The target is an SCP2 domain-containing protein from Methylocystaceae.

Target sequence: MPTVRDVLDRAAQMIDTHRDKASSLGARYKFVLKGDGACTFVLNLTADDPGVREGESEADCTIRVAAADFVRMAEGEVDSRDLFFAGKLKVDGDMGLALKLKKMIASA

Starting minibinder sequence: DPDGFRLVVDGLVVFGKIKDNGRVVVAIEDERDDNPRVTSVPASHFREIRRFLERLAARPELSPAEIKREVKRFMRERFGAEFN

Predicted structure:
């Protein structure tokens, strides 16, 4: 099972490789991961300095989920809709942005 | 699920979930539309919305386009809620 760090490194690489597509979302997404492997980071998917940055910087959409579930979700082992429906993944802010991110990841 | 509902028909997903902020979010995801559609209303309306979707689910002759139209009409007419 990859670590949270492994997933973030892959995400940074994907953003770098597909900069135009990634930045087309025009939004910043904060992830607050809980439990073992806890951390907070922001996916900047805007045209202004796109990438992954650890910390609490400003975001349009905040996603809260256990770190273990985040990794399983990133590996395709659990569906984010199922986590959301079960109350294990919570979204603060613009739900439409969260759904657009999900759709972009699924198309990749 | 006491806090949510989901209707899945041929590439269309309509779902809703009561959130911690006292509102229910309702979303429409359609494989034919690049933009998910989302609205929210006070959670006191949750059971009425779920019952409406259950009635739609009981009509297998409805196309995805018809279901989408009926959900948008229902939310607008009953709650003044527009999808974004």
């Amino acid at each position: 099972m990859p670590t949270v760090r492994d997933v973030l490194d892959r995400a940074a690489q994907m953003i770098d490789t597909h900069r135009d597509k990634a930045s087309s979302l025009g939004a910043r997404y904060k992830f607050v991961l809980k439990g073992d492997g806890a951390c907070t980071f922001v996916l900047n998917l805007t045209a202004d300095d796109p990438g992954v940055r650890e910390g609490e910087s400003e975001a349009d959409c905040t996603i809260r989920v256990a770190a273990a579930d985040f990794v399983r979700m990133a590996e395709g082992e659990v569906d984010s809709r199922d986590l959301f429906f079960a109350g294990k993944l919570k979204v603060d802010g613009d739900m439409g942005l969260a759904l657009k991110l999900k759709k972009m990841i699924a198309s990749a | 699920d006491p806090d949510g509902f989901r209707l899945v028909v041929d590439g269309l997903v309509v779902f809703g979930k009561i959130k911690d902020n006292g509102r229910v979010v309702v979303a429409i995801e359609d494989e034919r539309d690049d933009n998910p559609r989302v609205t929210s209303v006070p959670a006191s309306h949750f059971r009425e919305i779920r019952r409406f979707l259950e009635r739609l689910a009981a009509r297998p002759e409805l196309s995805p386009a018809e279901i989408k139209r009926e959900v948008k009409r229902f939310m607008r007419e009953r709650f003044g809620a527009e999808f974004n």

All structures and effects on binding described here are a prediction model's presumably reasonable estimates, and none has been measured.

The first round tests K17L+K19Y in the binder's second strand. Lys17 lies against target Phe84 and Phe85 and hydrogen bonds to the Phe85 backbone, while Lys19 bonds to the backbone of target Val91. Adding this pair is predicted to make binding weaker, so the starting design stays. Tyr19 keeps its bond and reaches target Phe84 and Met95, whereas Leu17 touches both rings but loses its bond. That loss may outweigh the added packing.

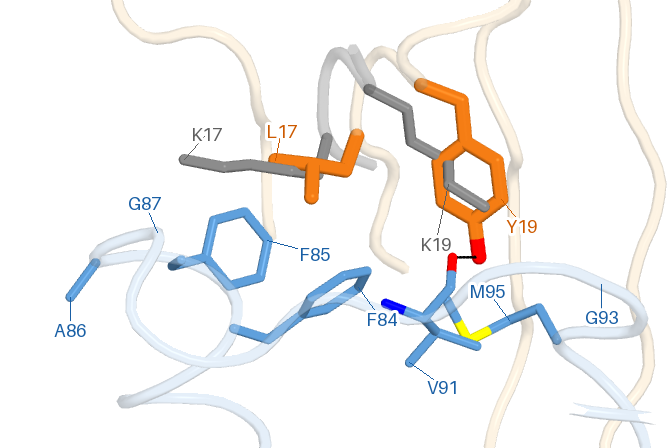
K17L+K19Y is shown near target Phe84, Phe85, Val91 and Met95, with old side chains in gray, new ones in orange and target residues in blue. Only one of the repeated predictions is pictured each time, with dashes for its possible hydrogen bonds; the text goes by what most predictions agree on, which may be fewer bonds.

Round 2 makes G4I+E29W. Gly4, in the first strand, grazes target Phe85. Glu29, in the third, rests on target Leu99 and forms a salt bridge with Lys102. The binder ends up binding far worse in the prediction, and the pair is dropped. No reliable bound arrangement emerges, so the lost charge pair and the added bulk are only possible causes.

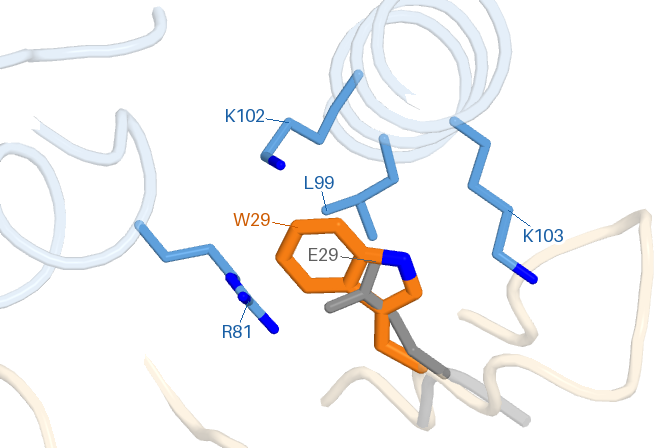
E29W is shown with target Arg81, Leu99, Lys102 and Lys103.

Round 3 tries D20L+A27R. The loop residue Asp20 forms a salt bridge with target Lys90, and Ala27 in the third strand lightly touches target Leu99. In this binder, the pair sharply reduces predicted binding and is discarded. The variant cannot be placed with confidence. Leucine cannot pair with a charge, and arginine may fit poorly beside a nonpolar side chain.

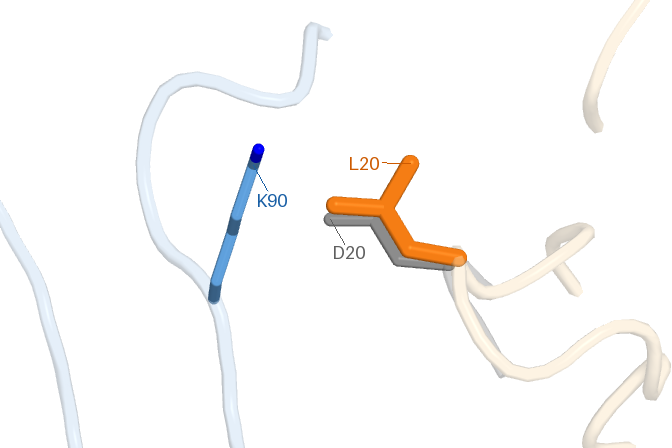
D20L is shown near target Lys90, with the variant laid onto the earlier design's pose.

Round 4 combines D1E+K19T. Asp1, at the binder's amino terminus, lies against target Phe85, and Lys19 bonds to the backbone of target Val91. With these substitutions in place, the modelled binder appears to roughly match the best design so far, which is retained. Neither new residue keeps a steady contact, suggesting that both original interactions are dispensable.

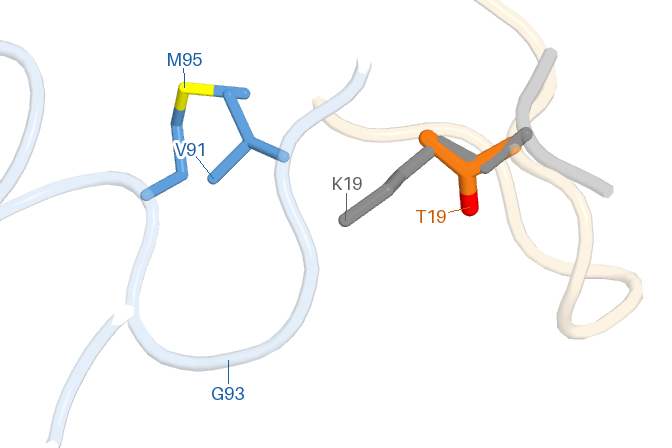
K19T is shown with target Val91, Gly93 and Met95.

Round 5 tests F5Y+V38N. Phe5 in the first strand brushes target Phe85, and Val38 in the fourth sits against target Met95. With both substitutions present, the binder's grip is expected to stay about the same, and neither is kept. Tyr5 and Asn38 make the same contacts as their predecessors, so position 38 seems to tolerate a small polar side chain.

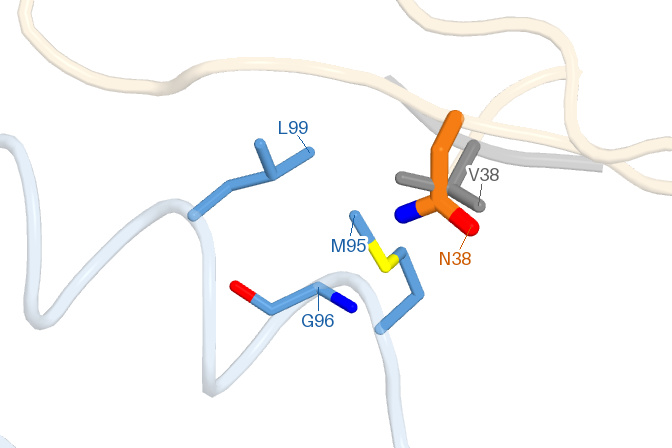
V38N is shown with target Met95, Gly96 and Leu99.

Round 6 makes F15W+K19R in the second strand. Phe15 lies against target Phe84 and Leu99, and Lys19 bonds to the backbone of target Val91. Once the pair is introduced, the predicted interaction strengthens greatly, and this becomes the best design so far. Trp15 keeps the old contacts and adds target Arg81 and Phe85, while Arg19 preserves the backbone bond. Binder Arg6 also ends up near the like charge of target Arg81. The larger indole ring plausibly covers more of the hydrophobic surface, although its effect is not separated from that of Arg19.

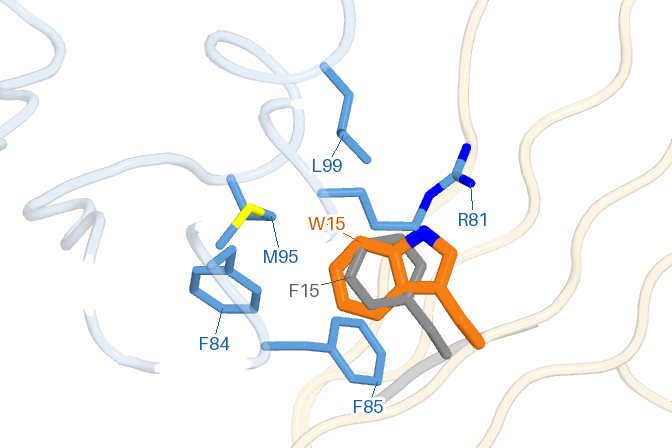
F15W is shown with target Arg81, Phe84, Phe85, Met95 and Leu99.

Round 7 applies D1Y+R6K to this new design. Asp1 now only skims target Phe85, and Arg6 in the first strand pairs with target Asp82 close to Arg81. Adding these substitutions should weaken binding, according to the model, and they are set aside. Tyr1 settles against Phe85, and Lys6 has both the salt bridge and the nearby like charge, so the contacts do not explain the decline.

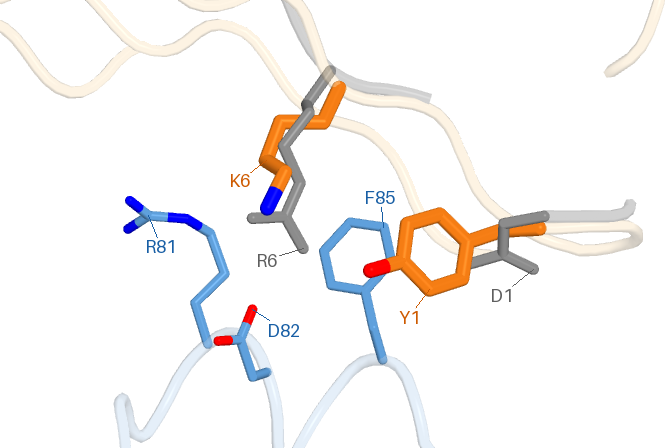
D1Y+R6K is shown with target Arg81, Asp82 and Phe85.

Round 8 tries D30Y+D33E. Asp30 in the third strand and Asp33 in the following loop each make a backbone hydrogen bond to target Lys103. The binder ends up with far worse predicted binding, and the pair is rejected. Its position on the target is uncertain. Backbone bonds need no particular side chain, but the aspartates may shape the loop or offer favorable charge near the lysine.

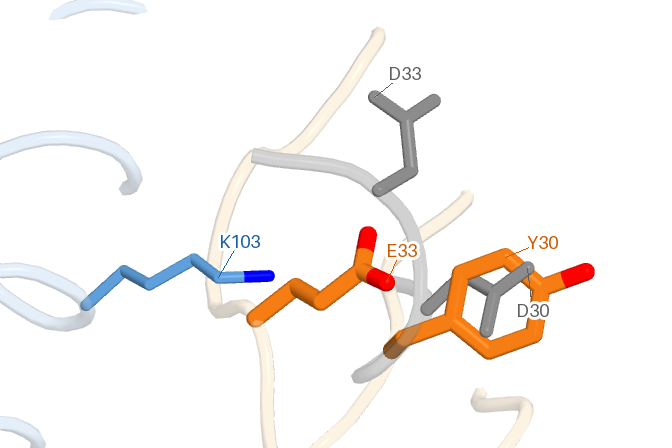
D30Y+D33E is shown near target Lys103, with the variant superimposed on the earlier design's pose.

Round 9 tests D1I+D33W, replacing the loop aspartates that graze target Phe85 and bond to target Lys103, respectively. In this binder, the pair greatly reduces computed binding and is not kept. Ile1 lies against Phe85 and Trp33 retains the backbone bond, but binder Glu29 loses contact with target Leu99. A bulky residue in the loop may disturb the adjoining strand, and removing two negative charges could also matter.

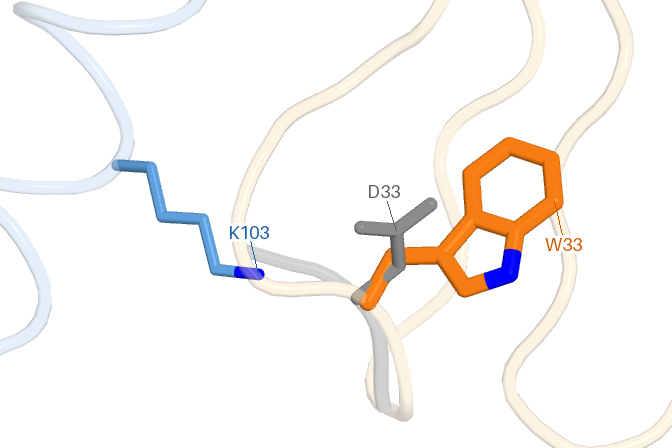
D33W is shown with target Lys103.

Round 10 makes V25N+E29Q in the third strand. Val25 touches target Phe84 and Met95, while Glu29 rests on target Leu99 and now pairs with both Arg81 and Lys102. With these substitutions in place, the binder is predicted to fall far short of the best design so far, which stands. No dependable complex is obtained. Both replacements are close in size to the originals, which points to chemistry: a polar amide faces a nonpolar patch, and a neutral one cannot form salt bridges.

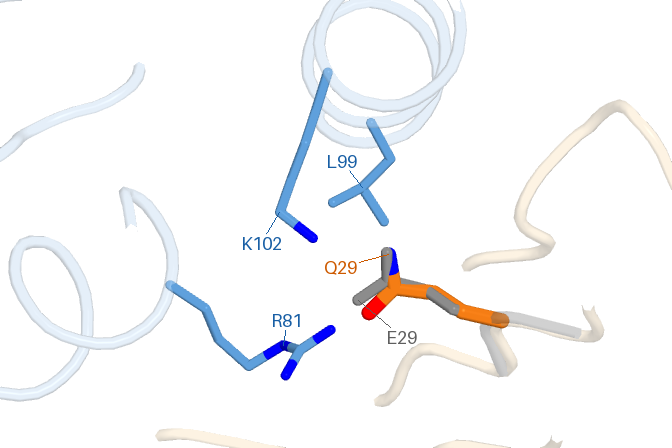
E29Q is shown with target Arg81, Leu99 and Lys102, with the variant laid onto the earlier design's pose.

Round 11 combines F5V+V9S+R19M. In the first strand, Phe5 brushes target Phe85 and Val9 has no lasting target contact. Arg19 bonds to the backbone of target Val91. Provided all three substitutions are present, the binder's hold is expected to tighten, and they are carried forward. Met19 trades the hydrogen bond for packing against target Phe84, Val5 still brushes Phe85, and Ser9 stays off the target. Binder Trp15 loses its contact with target Arg81. A flexible nonpolar side chain may suit the edge of the aromatic patch, though the first-strand changes could also contribute.

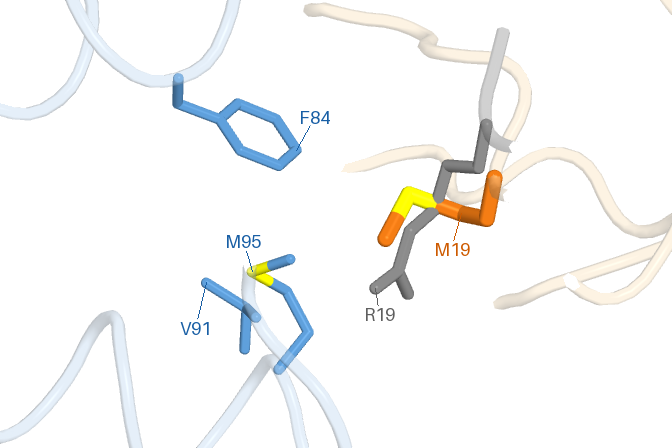
R19M is shown with target Phe84, Val91 and Met95.

Round 12 tries R23Y+S63T. Neither Arg23 in the third strand nor Ser63 in a loop touches the target consistently. Once the pair is introduced, the modelled interaction persists essentially unaltered, and the pair is left out. The new residues also make no steady contact, which probably accounts for the result.

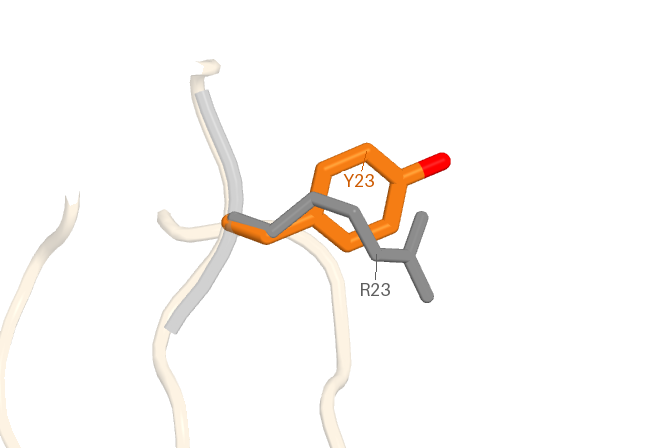
R23Y is shown with no target residue close enough to be drawn.

Round 13 tests V13Q+W15I in the second strand. Val13 lies against target Arg81, and Trp15 spans target Phe84, Phe85, Met95 and Leu99. Adding this pair is predicted to make binding much weaker, so it is dropped. Gln13 only grazes Arg81, and Ile15 keeps the phenylalanines but no longer reaches Met95 or Leu99. Target Arg81 also loses its salt bridge with binder Glu29 and its proximity to binder Arg6. Isoleucine seems too small to bridge the patch, although the changes around Arg81 may share responsibility.

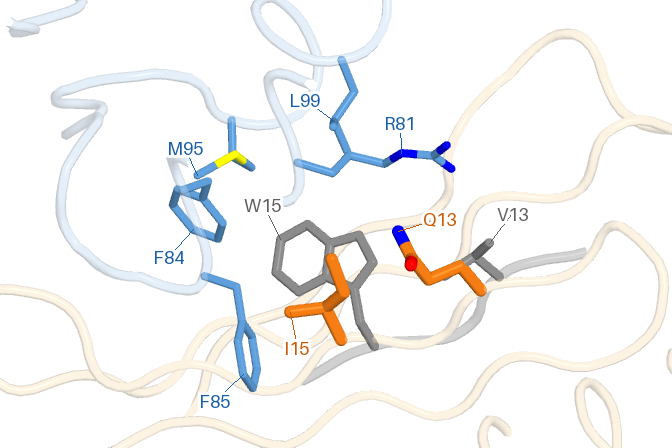
V13Q+W15I is shown with target Arg81, Phe84, Phe85, Met95 and Leu99.

Round 14 makes D1S+R23Y. Asp1 skims target Phe85, and Arg23 has no regular partner on the target. The binder ends up binding about as well as before in the prediction, and the design stays unchanged. Neither Ser1 nor Tyr23 engages the target steadily, so the light terminal contact appears to be worth little.

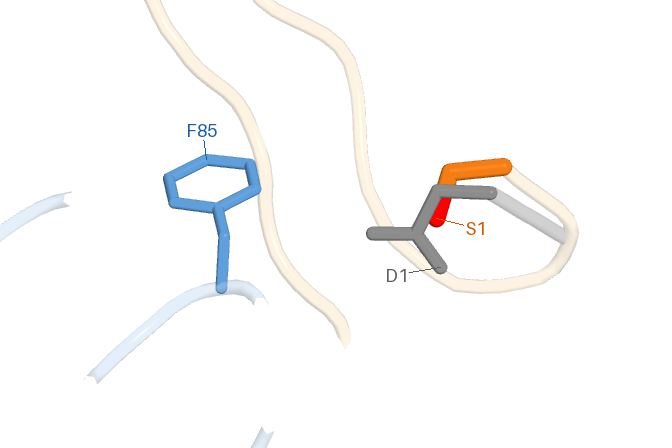
D1S is shown with target Phe85.

Round 15 tries R47A+E82V. Binder Arg47, in the first helix, and binder Glu82, in a loop, both lack steady target contacts. In this binder, the pair does not appreciably alter predicted binding and is not adopted. Both replacements likewise stay out of the interface, where the original charges apparently matter little.

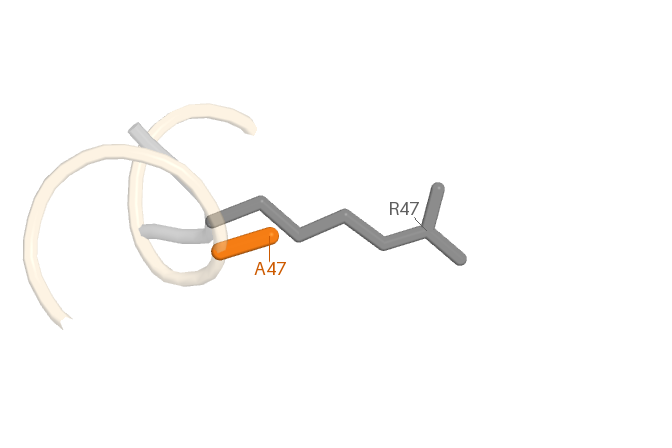
R47A is shown with no target residue near enough to appear.

Round 16 combines V13K+K17Q+D34R. Val13 rests on target Arg81, Lys17 lies across target Phe84 and Phe85 and bonds to the latter's backbone, and the loop residue Asp34 grazes target Lys103. With these in place, the modelled binder appears to underperform the best design so far by a wide margin, and all three are rejected. Its placement is too uncertain to give contacts. New positive charges near Arg81 and Lys103 may repel the target, and glutamine may not reproduce the interactions of Lys17.

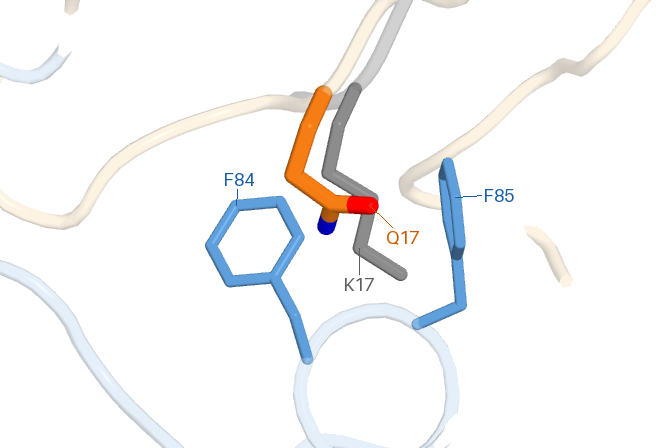
K17Q is shown with target Phe84 and Phe85.

Round 17 tests D1S+V14A. Asp1 lightly touches target Phe85, and Val14 in the second strand has no steady target contact. Provided both substitutions are present, the binder's hold is predicted to tighten, and both are kept. Neither new residue contacts the target consistently, but binder Arg6 no longer sits close to target Arg81, which may relieve repulsion. The neutral result with D1S in round 14 hints at an indirect role for Ala14, though V14A is never tested alone.

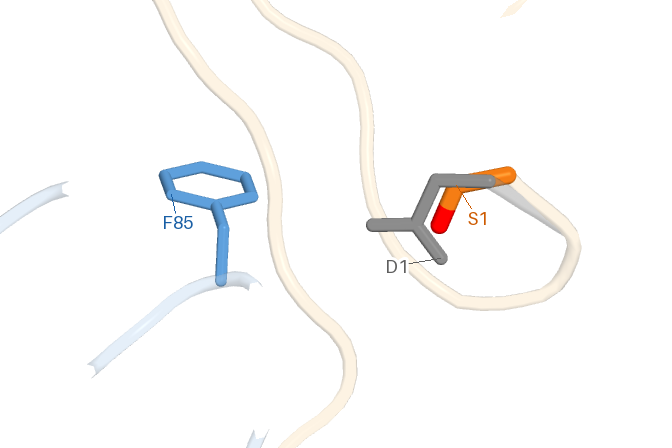
D1S is shown beside target Phe85.

The best design overall comes from round 17 and carries D1S+F5V+V9S+V14A+F15W+K19M relative to the start. It is predicted to bind far better than the starting design, and its interface is modelled with confidence.

Final sequence: SPDGVRLVSDGLVAWGKIMDNGRVVVAIEDERDDNPRVTSVPASHFREIRRFLERLAARPELSPAEIKREVKRFMRERFGAEFN

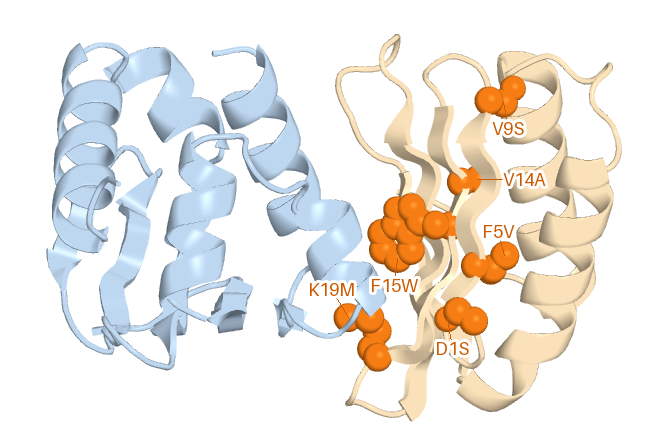
The whole final complex is shown with the target in pale blue, the binder in pale orange and the side chains that differ from the start as orange spheres.

The predictions favor a binder whose strands cover the hydrophobic surface formed by target Phe84, Phe85, Met95 and Leu99. The preferred designs have a large aromatic side chain at binder position 15, where tryptophan spans that surface, and lysine at 17, which supplies both packing and a hydrogen bond to the target backbone. Valine at 13 and 25, methionine at 19 and proline at 36 extend the packing. Position 19 does not seem to need its hydrogen bond, and position 38 accepts valine or asparagine.

Around this patch, the predictions favor complementary charges: binder Arg6 with target Asp82, binder Asp20 with target Lys90, and binder Glu29 with target Arg81 and Lys102. They also favor keeping the binder's aspartates at 30 and 33 beside target Lys103. The changes to avoid are shrinking position 15, replacing Lys17, making 13 or 25 polar, exchanging the interface acids for neutral or bulky residues, and adding positive charge near the target's basic side chains. Because every round changes several residues together, each of these preferences remains an inference.